The surface this nanobody covered was a helical face of a DUF2935 domain-containing protein. Phenylalanines, methionines and aliphatic side chains made much of it oily, with polar glutamines and asparagines mixed in. All structures and binding outcomes here were predicted by computation, and none came from an assay.

Target sequence: MLNSTSIRPWEEHRFWVEILQDHAYFVRDHLAAPETSAIQIAQFHINAFQMLLDHLNEVEQTANHSSQQIIAFSRMVLPVAEGYYQFEGNLQRLRIANKINLNLSPTYLNGTLNENQEYLRILAFTVEGRPPEPLPLVDLMDLWLEDQLGHAILLVNVLDPAEFGARERSERHAQVFRALFTQNEIVRGYLRFTSPNFPVHIKLARDTLESCALIKPSFLDNIQLPSDPPVI

Starting nanobody: QVQLQESGGGLVQAGGSLRLSCAGSGRTSDIYAMAWFRQAPGKEREFVSSIFLSTGMAVYRDSVKGRFTIARDNAANAVYLQMNSLKPEDTAVYYCAALGKDPAFLYWGQGTQVTVSS

Predicted structure:
């Protein structure tokens, strides 16, 4: 179980809003030019997330969840994150139906939708001035492993064949993330009768973070893992 | 379905002011944000300002920040754009837009002309 008391609400909001803004940029940039309506909706959310980041810069970085600044910010974010969630859900539906020219797979959008959904879960607590309930480690690992696998596969598909070294590295990362994802599902099965702090669970979390850091180094700045297993 | 009707455009001298209005009708309960865009002749439509209806959070294009103010009247399902210190480069057709949540869709008005003379 992750220790949420070590992550300040300011840092958590910055992490998630930046991720959602990055998704909106990526969606905008992978829509074909004639998809003007969808491009404008993506751009709308990019601008809204930027305004939220600008507002966040004026919030006290050490404020706790009960701070009125944090509560007000959470209430400001919620409709934007909800609107973006629905937008990506509609894009996924259209992409599955082959009714939109978007160079992102429906499986990639599962990953970004799952991340948005986790932030919405967090926001349900922070709008009330409460710390979020911790996400169980295997659920957290599922979230990030599926995302990283999708990014690695996407990178393989967009790299020029002449970039052979970069393609090989991306394929190796995809294989690593697929293996880690499978291991996480096996470990999820073990949790019926074992604690989440068993060494295999901690090793899986560390292996995942190391693999994520190779792709997005700032990811480590916002993820906390137990440093010591509890004494039985 | 949502219908949007803009009004308040016209001709104004540089440095002057105009107030645009946009009234929404139809299935407006799903709308969570409203916005203004503009399009000058030969240019692409560009974002000007938006407002999130539940919070009143406003977003502005940098070039209009401090000069334009967006406001909402929740009871009237309307938004307003107060445009002060107008410049010739603000000359454009101004479009109202409304962003629906379910399904996520961007509804457009027909536009109102704003012309700023030097």
């Amino acid at each position: 179980m992750l220790n949420s008391t070590s992550i300040r609400p300011w840092e958590e909001h910055r992490f998630w809003v930046e991720i959602l803004q990055d998704h909106a940029y990526f969606v905008r940039d992978h829509l074909a030019a004639p998809e003007t309506s969808a491009i404008q909706i993506a751009q709308f959310h990019i601008n809204a997330f930027q305004m939220l980041l600008d507002h966040l810069n004026e919030v006290e970085q050490t404020a706790n969840h009960s701070s009125q600044q944090i509560i007000a910010f959470s209430r400001m974010v919620l409709p934007v994150a909800e609107g973006y969630y629905q937008f990506e859900g509609n894009l996924q539906r259209l992409r599955i139906a082959n009714k939109i020219n978007l160079n992102l797979s429906p499986t990639y959008l599962n990953g970004t939708l799952n991340e948005n959904q986790e932030y919405l879960r967090i926001l349900a607590f922070t709008v009330e001035g409460r710390p979020p309930e911790p996400l169980p480690l295997v659920d957290l690992m599922d979230l990030w492993l599926e995302d990283q696998l999708g990014h690695a596969i996407l990178l393989v598909n967009v790299l020029d064949p002449a970039e052979f070294g970069a393609r090989e590295r991306s394929e190796r990362h995809a294989q690593v993330f697929r293996a880690l994802f499978t291991q996480n599902e096996i470990v999820r099965g073990y949790l019926r009768f074992t604690s989440p702090n068993f060494p295999v669970h901690i090793k899986l979390a560390r292996d995942t973070l190391e693999s994520c850091a190779l792709i997005k180094p700032s990811f480590l700045d916002n993820i906390q893992l137990p440093s010591d297993p509890p004494v039985i | 379905q949502v219908q949007l009707q803009e009004s308040g455009g016209g001709l104004v001298q540089a440095g002057g002011s105009l107030r645009l209005s946009c009234a929404g009708s139809g299935r407006t309960s799903d709308i969570y944000a409203m916005a203004w865009f503009r399009q000058a002749p030969g240019k692409e439509r560009e974002f000007v300002s938006s407002i999130f209806l539940s919070t009143g959070m406003a977003v502005y294009r940098d070039s209009v920040k401090g000069r334009f103010t967006i406001a909402r009247d929740n009871a009237a399902n309307a938004v307003y754009l107060q445009m002060n210190s107008l410049k010739p480069e603000d000359t454009a057709v101004y479009y109202c837009a409304a962003l629906g949540k379910d399904p996520a869709f961007l509804y457009w008005g027909q536009g109102t002309q704003v012309t700023v003379s030097s």

Numbering runs sequentially along each chain, without an antibody scheme. At the start, the binder's A33, S50, F52 and L99 gathered around target F44. CDR2 also covered a patch around target A48, M51 and M76, while CDR3 reached target I41, Q86, F87 and N90. In CDR1, Y32 formed a hydrogen bond with target H45.

The first trial combined F52Y in CDR2 with F105P in CDR3, and predicted recognition of the target was poorer. The tyrosine kept the old ring's contacts with target F44, A48 and V80 and added P79, while position 105 went from grazing target I41 to resting against N90. Framework residues picked up target Q40 and F44, but Y32 lost its hydrogen bond, A33 left target F44, and L99 left target I41. Those losses may have outweighed the gains.

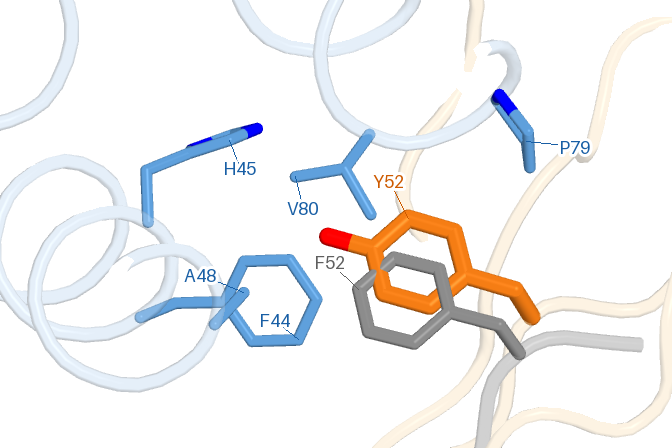
F52Y beside target F44, H45, A48, P79 and V80, with the old side chain in gray, the new one in orange and target residues in blue. Throughout, dashed lines are the polar contacts of just the one model drawn; only those that persist from model to model count as bonds in the text.

The L99N variant, edited in CDR3, was predicted to bind less tightly than the starting design. Leucine had nestled against target I41 and F44, whereas asparagine only skimmed them and H45. A polar amide was probably a poor substitute for hydrocarbon beside such greasy side chains.

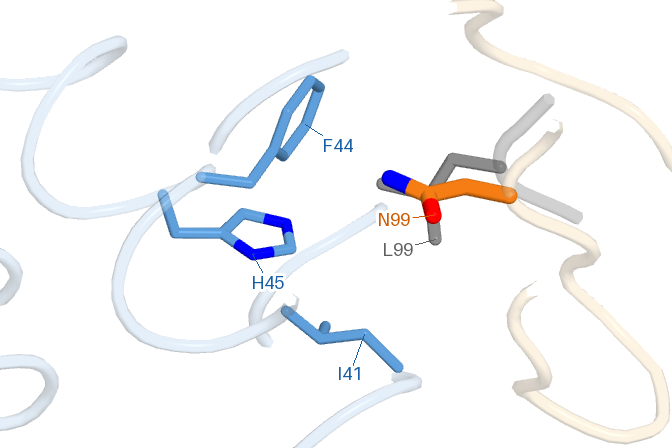
L99N beside target I41, F44 and H45.

Here's what F105P did on its own: it lowered predicted affinity. The phenylalanine had made only glancing contact with target I41, and the proline variant could not be placed reliably on the target. Proline restricts the backbone and may have altered the loop, but the contacts did not explain the result.

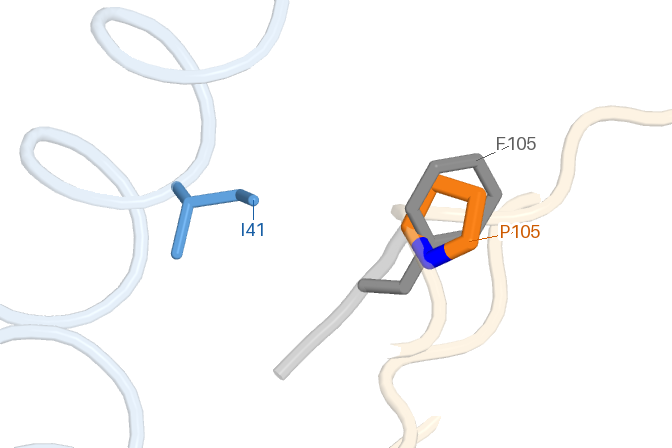
F105P beside target I41.

With Y32H and A104R made together, the starting design remained by far the better predicted binder. Y32 had engaged target H45 and G83, and CDR3's small A104 had sat against target F87 and N90. No dependable pose emerged for the variant. A long, charged arginine might have been hard to fit there, though its effect could not be separated from the histidine's.

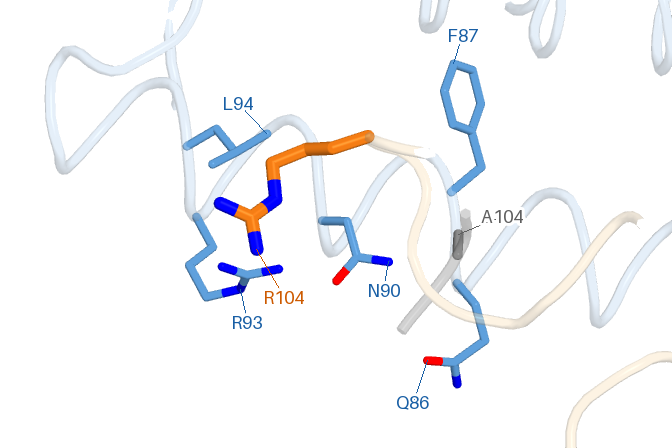
A104R laid onto the earlier design's pose, near target Q86, F87, N90, R93 and L94.

So here was the deal with Y32H plus the CDR2 edit M57L: modelled binding was worse. Histidine lost the hydrogen bond to target H45 and merely brushed P79 and G83. Leucine kept methionine's contacts with target L52 and M76 but no longer reached V80. Binder L106 gained target Q40, apparently too little to make up for the shorter side chains.

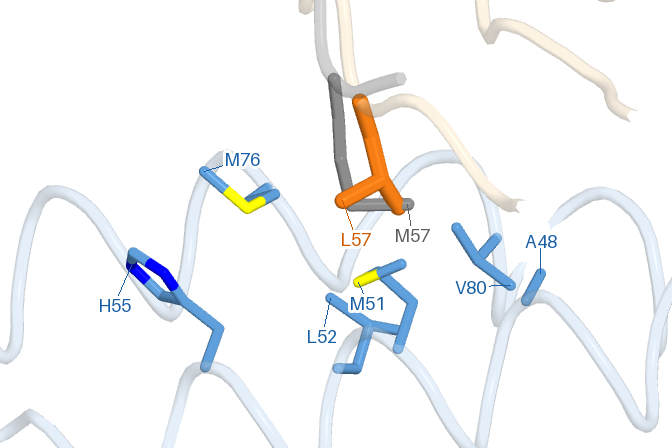
M57L among target A48, M51, L52, H55, M76 and V80.

Y32T left the nanobody a weaker binder in the prediction. Where tyrosine had bonded to target H45 and lain against G83, threonine found no lasting contact. Both carry a hydroxyl, but threonine likely held it too close to the backbone to span the gap.

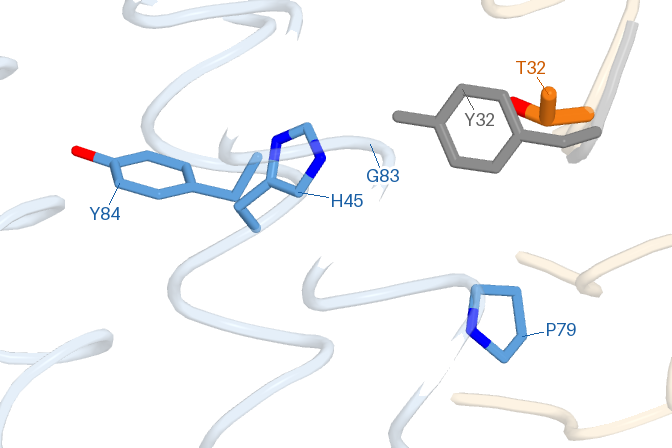
Y32T near target H45, P79, G83 and Y84.

In the variant carrying T55R in CDR2 and F105W in CDR3, computed recognition of the target was far poorer. T55 had leaned on target P79, and F105 had scarcely met I41. Both replacements added bulk, and arginine added charge, but with no trustworthy pose the cause stayed open.

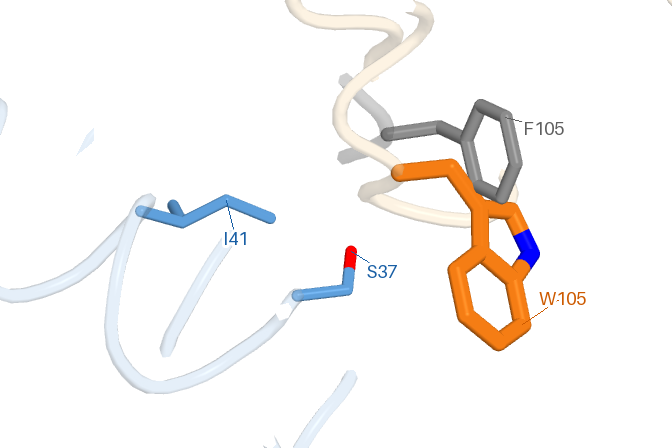
F105W near target S37 and I41.

The V59E variant was expected to bind much less tightly than the starting design. This CDR2 valine had fitted against target N47, A48 and M51, and the variant's placement was uncertain. Burying a carboxylate means stripping away its water, and those neighbours offered no positive charge in return, a plausible reason for the drop.

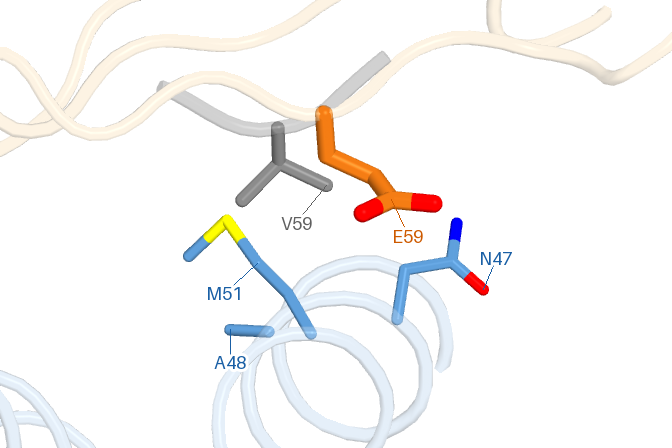
V59E beside target N47, A48 and M51.

Here's what L99I did to the binder: it raised predicted affinity. Leucine had contacted target I41 and F44, while isoleucine settled against F44 alone, so the contacts did not explain the gain. Isoleucine stays hydrophobic, unlike asparagine, and its branch near the backbone may have suited the loop's shape. L99I was carried forward in the best design so far.

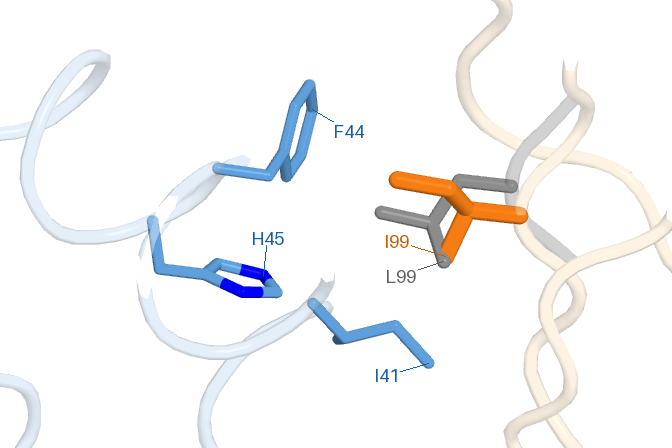
L99I beside target I41, F44 and H45.

When Y32F and M57L were added, the best design so far stayed well ahead in predicted binding. Phenylalanine lacked the hydroxyl for bonding to target H45, and leucine replaced a flexible methionine that had spread across target A48, M51, L52, M76 and V80. The variant had no convincing pose, and either edit or both could have been responsible.

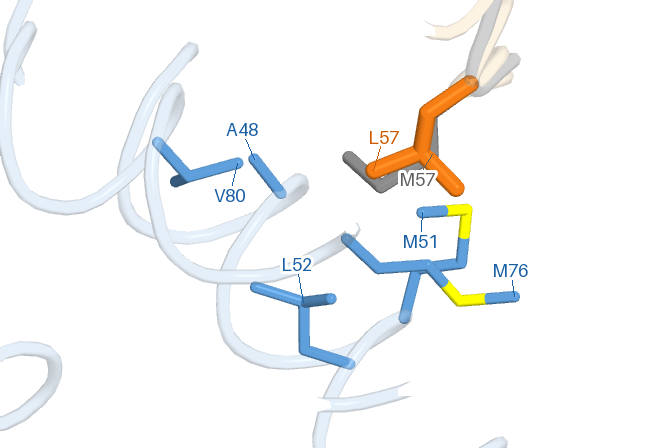
M57L among target A48, M51, L52, M76 and V80.

The deal with P103G plus F105P, both in CDR3, was that the variant was predicted to bind better. The pose shifted, though the edited residues touched the target only lightly: position 103 moved from target N90 and R93 toward Q40, I41, F44 and H45, and position 105 from I41 to Q40. Their neighbour D102 now pressed against target Q86 and F87 and formed a hydrogen bond with N90. Meanwhile, binder Y32 let go of target H45 and G83, and S50 of target F44.

Moving the proline and introducing a flexible glycine probably reshaped the loop to present D102. F105P alone had hurt the starting design, and P103G was never tried alone, so the credit went to the pair. Both joined L99I.

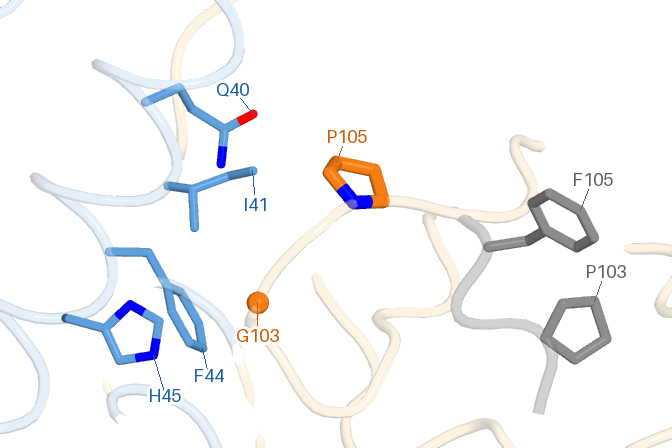
P103G and F105P near target Q40, I41, F44 and H45, with the old binder laid onto the new pose.

T55S with D102E left the nanobody a far weaker predicted binder. Threonine's packing against target M76 and P79 faded to light touches with serine. Glutamate only grazed target Q86, giving up F87 and the hydrogen bond to N90. The pose shifted again, restoring the original contacts of binder Y32 and A33 without rescuing the design. Both edits preserved the side chain's general chemistry, suggesting that size mattered at one or both sites.

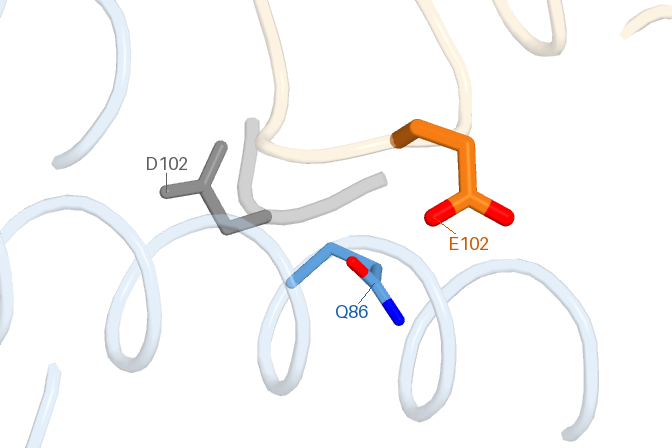
D102E near target Q86, with the old binder laid onto the new pose.

In the F52I variant, modelled recognition of the target was much poorer. The ring had rested on target F44 and V80, but isoleucine managed only a faint touch on V80. Elsewhere, binder Y32 found target F44 and P79, and at target Q40 a backbone hydrogen bond involving framework R45 replaced packing by F37. Being hydrophobic was apparently not enough at position 52 without a ring's reach and flat face.

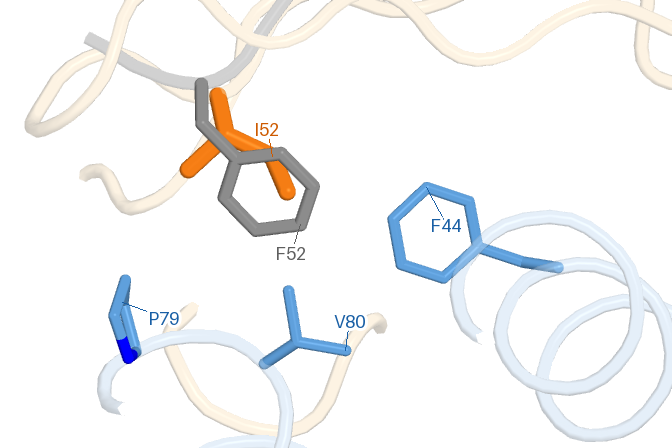
F52I beside target F44, P79 and V80.

The D102S variant was computed to bind far less tightly than the best design so far. Serine still lay against target Q86 and F87, but the hydrogen bond to N90 was gone, and binder R45 again took over from F37 at target Q40. With serine shorter and glutamate longer, aspartate seemed to have the reach to meet the amide of target N90.

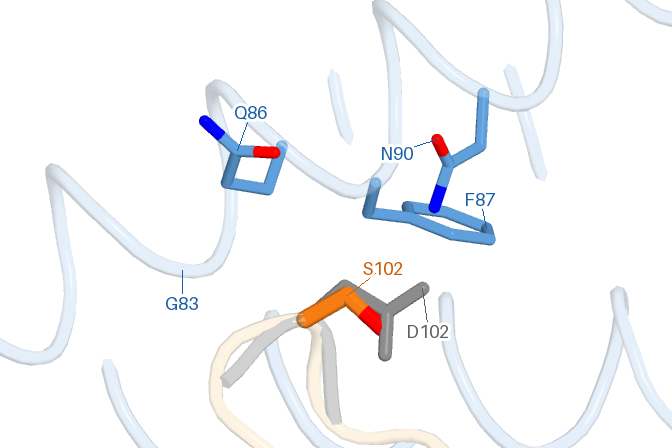
D102S beside target G83, Q86, F87 and N90.

Here's what F52Y did as a lone edit: it raised predicted affinity. Tyrosine kept target F44 and V80 and added A48, while binder S50 regained target F44, suggesting a snugger fit around that ring. The same edit had been part of a losing pair in the first trial, so its value may have depended on the remodelled CDR3. F52Y was kept.

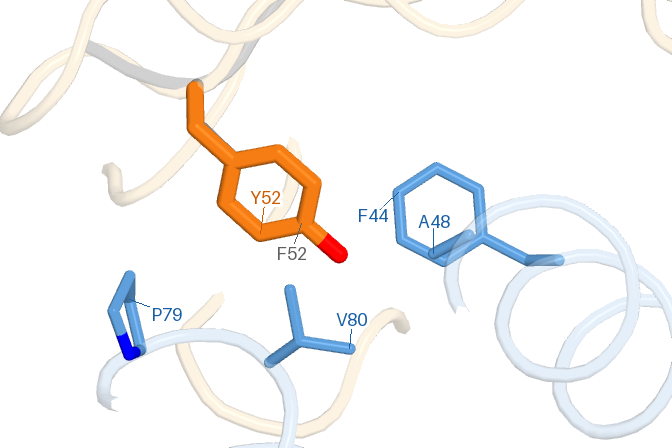
F52Y beside target F44, A48, P79 and V80.

When G103F went ahead, the best design so far remained much the better binder in the prediction. Glycine had hovered at the edge of target I41, F44 and H45, and the variant could not be positioned with confidence. There may have been no room for a ring, or the loop may have needed glycine's backbone freedom.

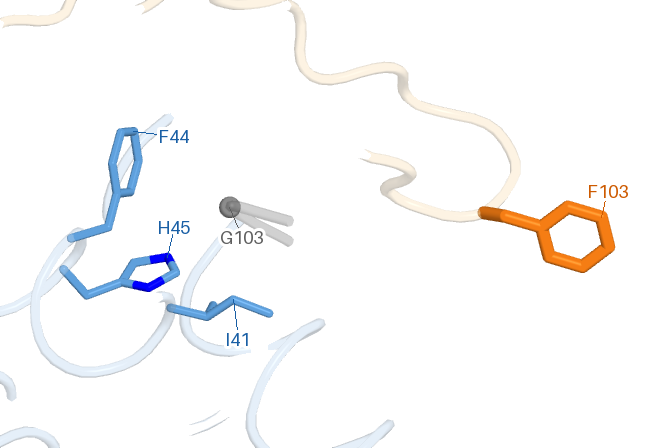
G103F laid onto the earlier design's pose, near target I41, F44 and H45.

The best design overall carried F52Y, L99I, P103G and F105P. It was predicted to bind far better than the start, with a confidently modelled interface.

Final nanobody: QVQLQESGGGLVQAGGSLRLSCAGSGRTSDIYAMAWFRQAPGKEREFVSSIYLSTGMAVYRDSVKGRFTIARDNAANAVYLQMNSLKPEDTAVYYCAAIGKDGAPLYWGQGTQVTVSS

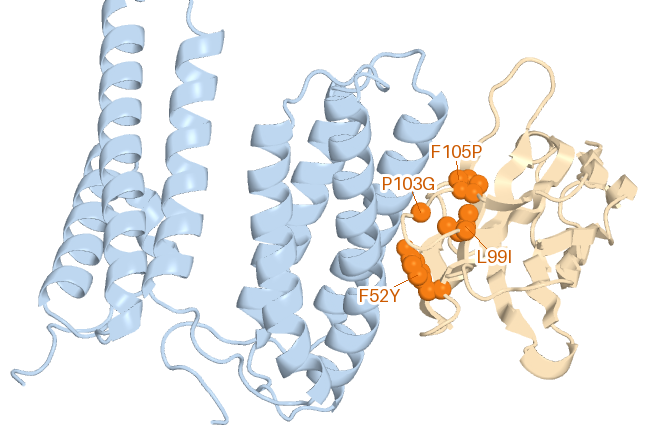
The whole final complex, with the target in pale blue, the binder in pale orange and the side chains changed by F52Y, L99I, P103G and F105P as orange spheres.

The predictions favored a binder that surrounded target F44, with an aromatic ring at 52, preferably tyrosine in the final setting, and isoleucine at 99, supported by F47 and S50. Binder T55, M57 and V59 covered the adjoining, largely hydrophobic patch, although 55 and 57 were never edited alone. In CDR3, the preference was for aspartate at 102 to bond with target N90, in a loop carrying G103, a small A104 against target I41, and P105. The framework also contributed untested contacts, with F37 against target Q40 and a salt bridge from K65 to target D54.

The predictions argued against a polar side chain at 99, a negative charge at 59, losing the ring at 52, changing the reach of 102 and adding bulk at 103. Every variant replacing Y32 also fared worse in the early pose, yet the final design did without its hydrogen bond, so a contact's worth was best judged afresh whenever the pose moved.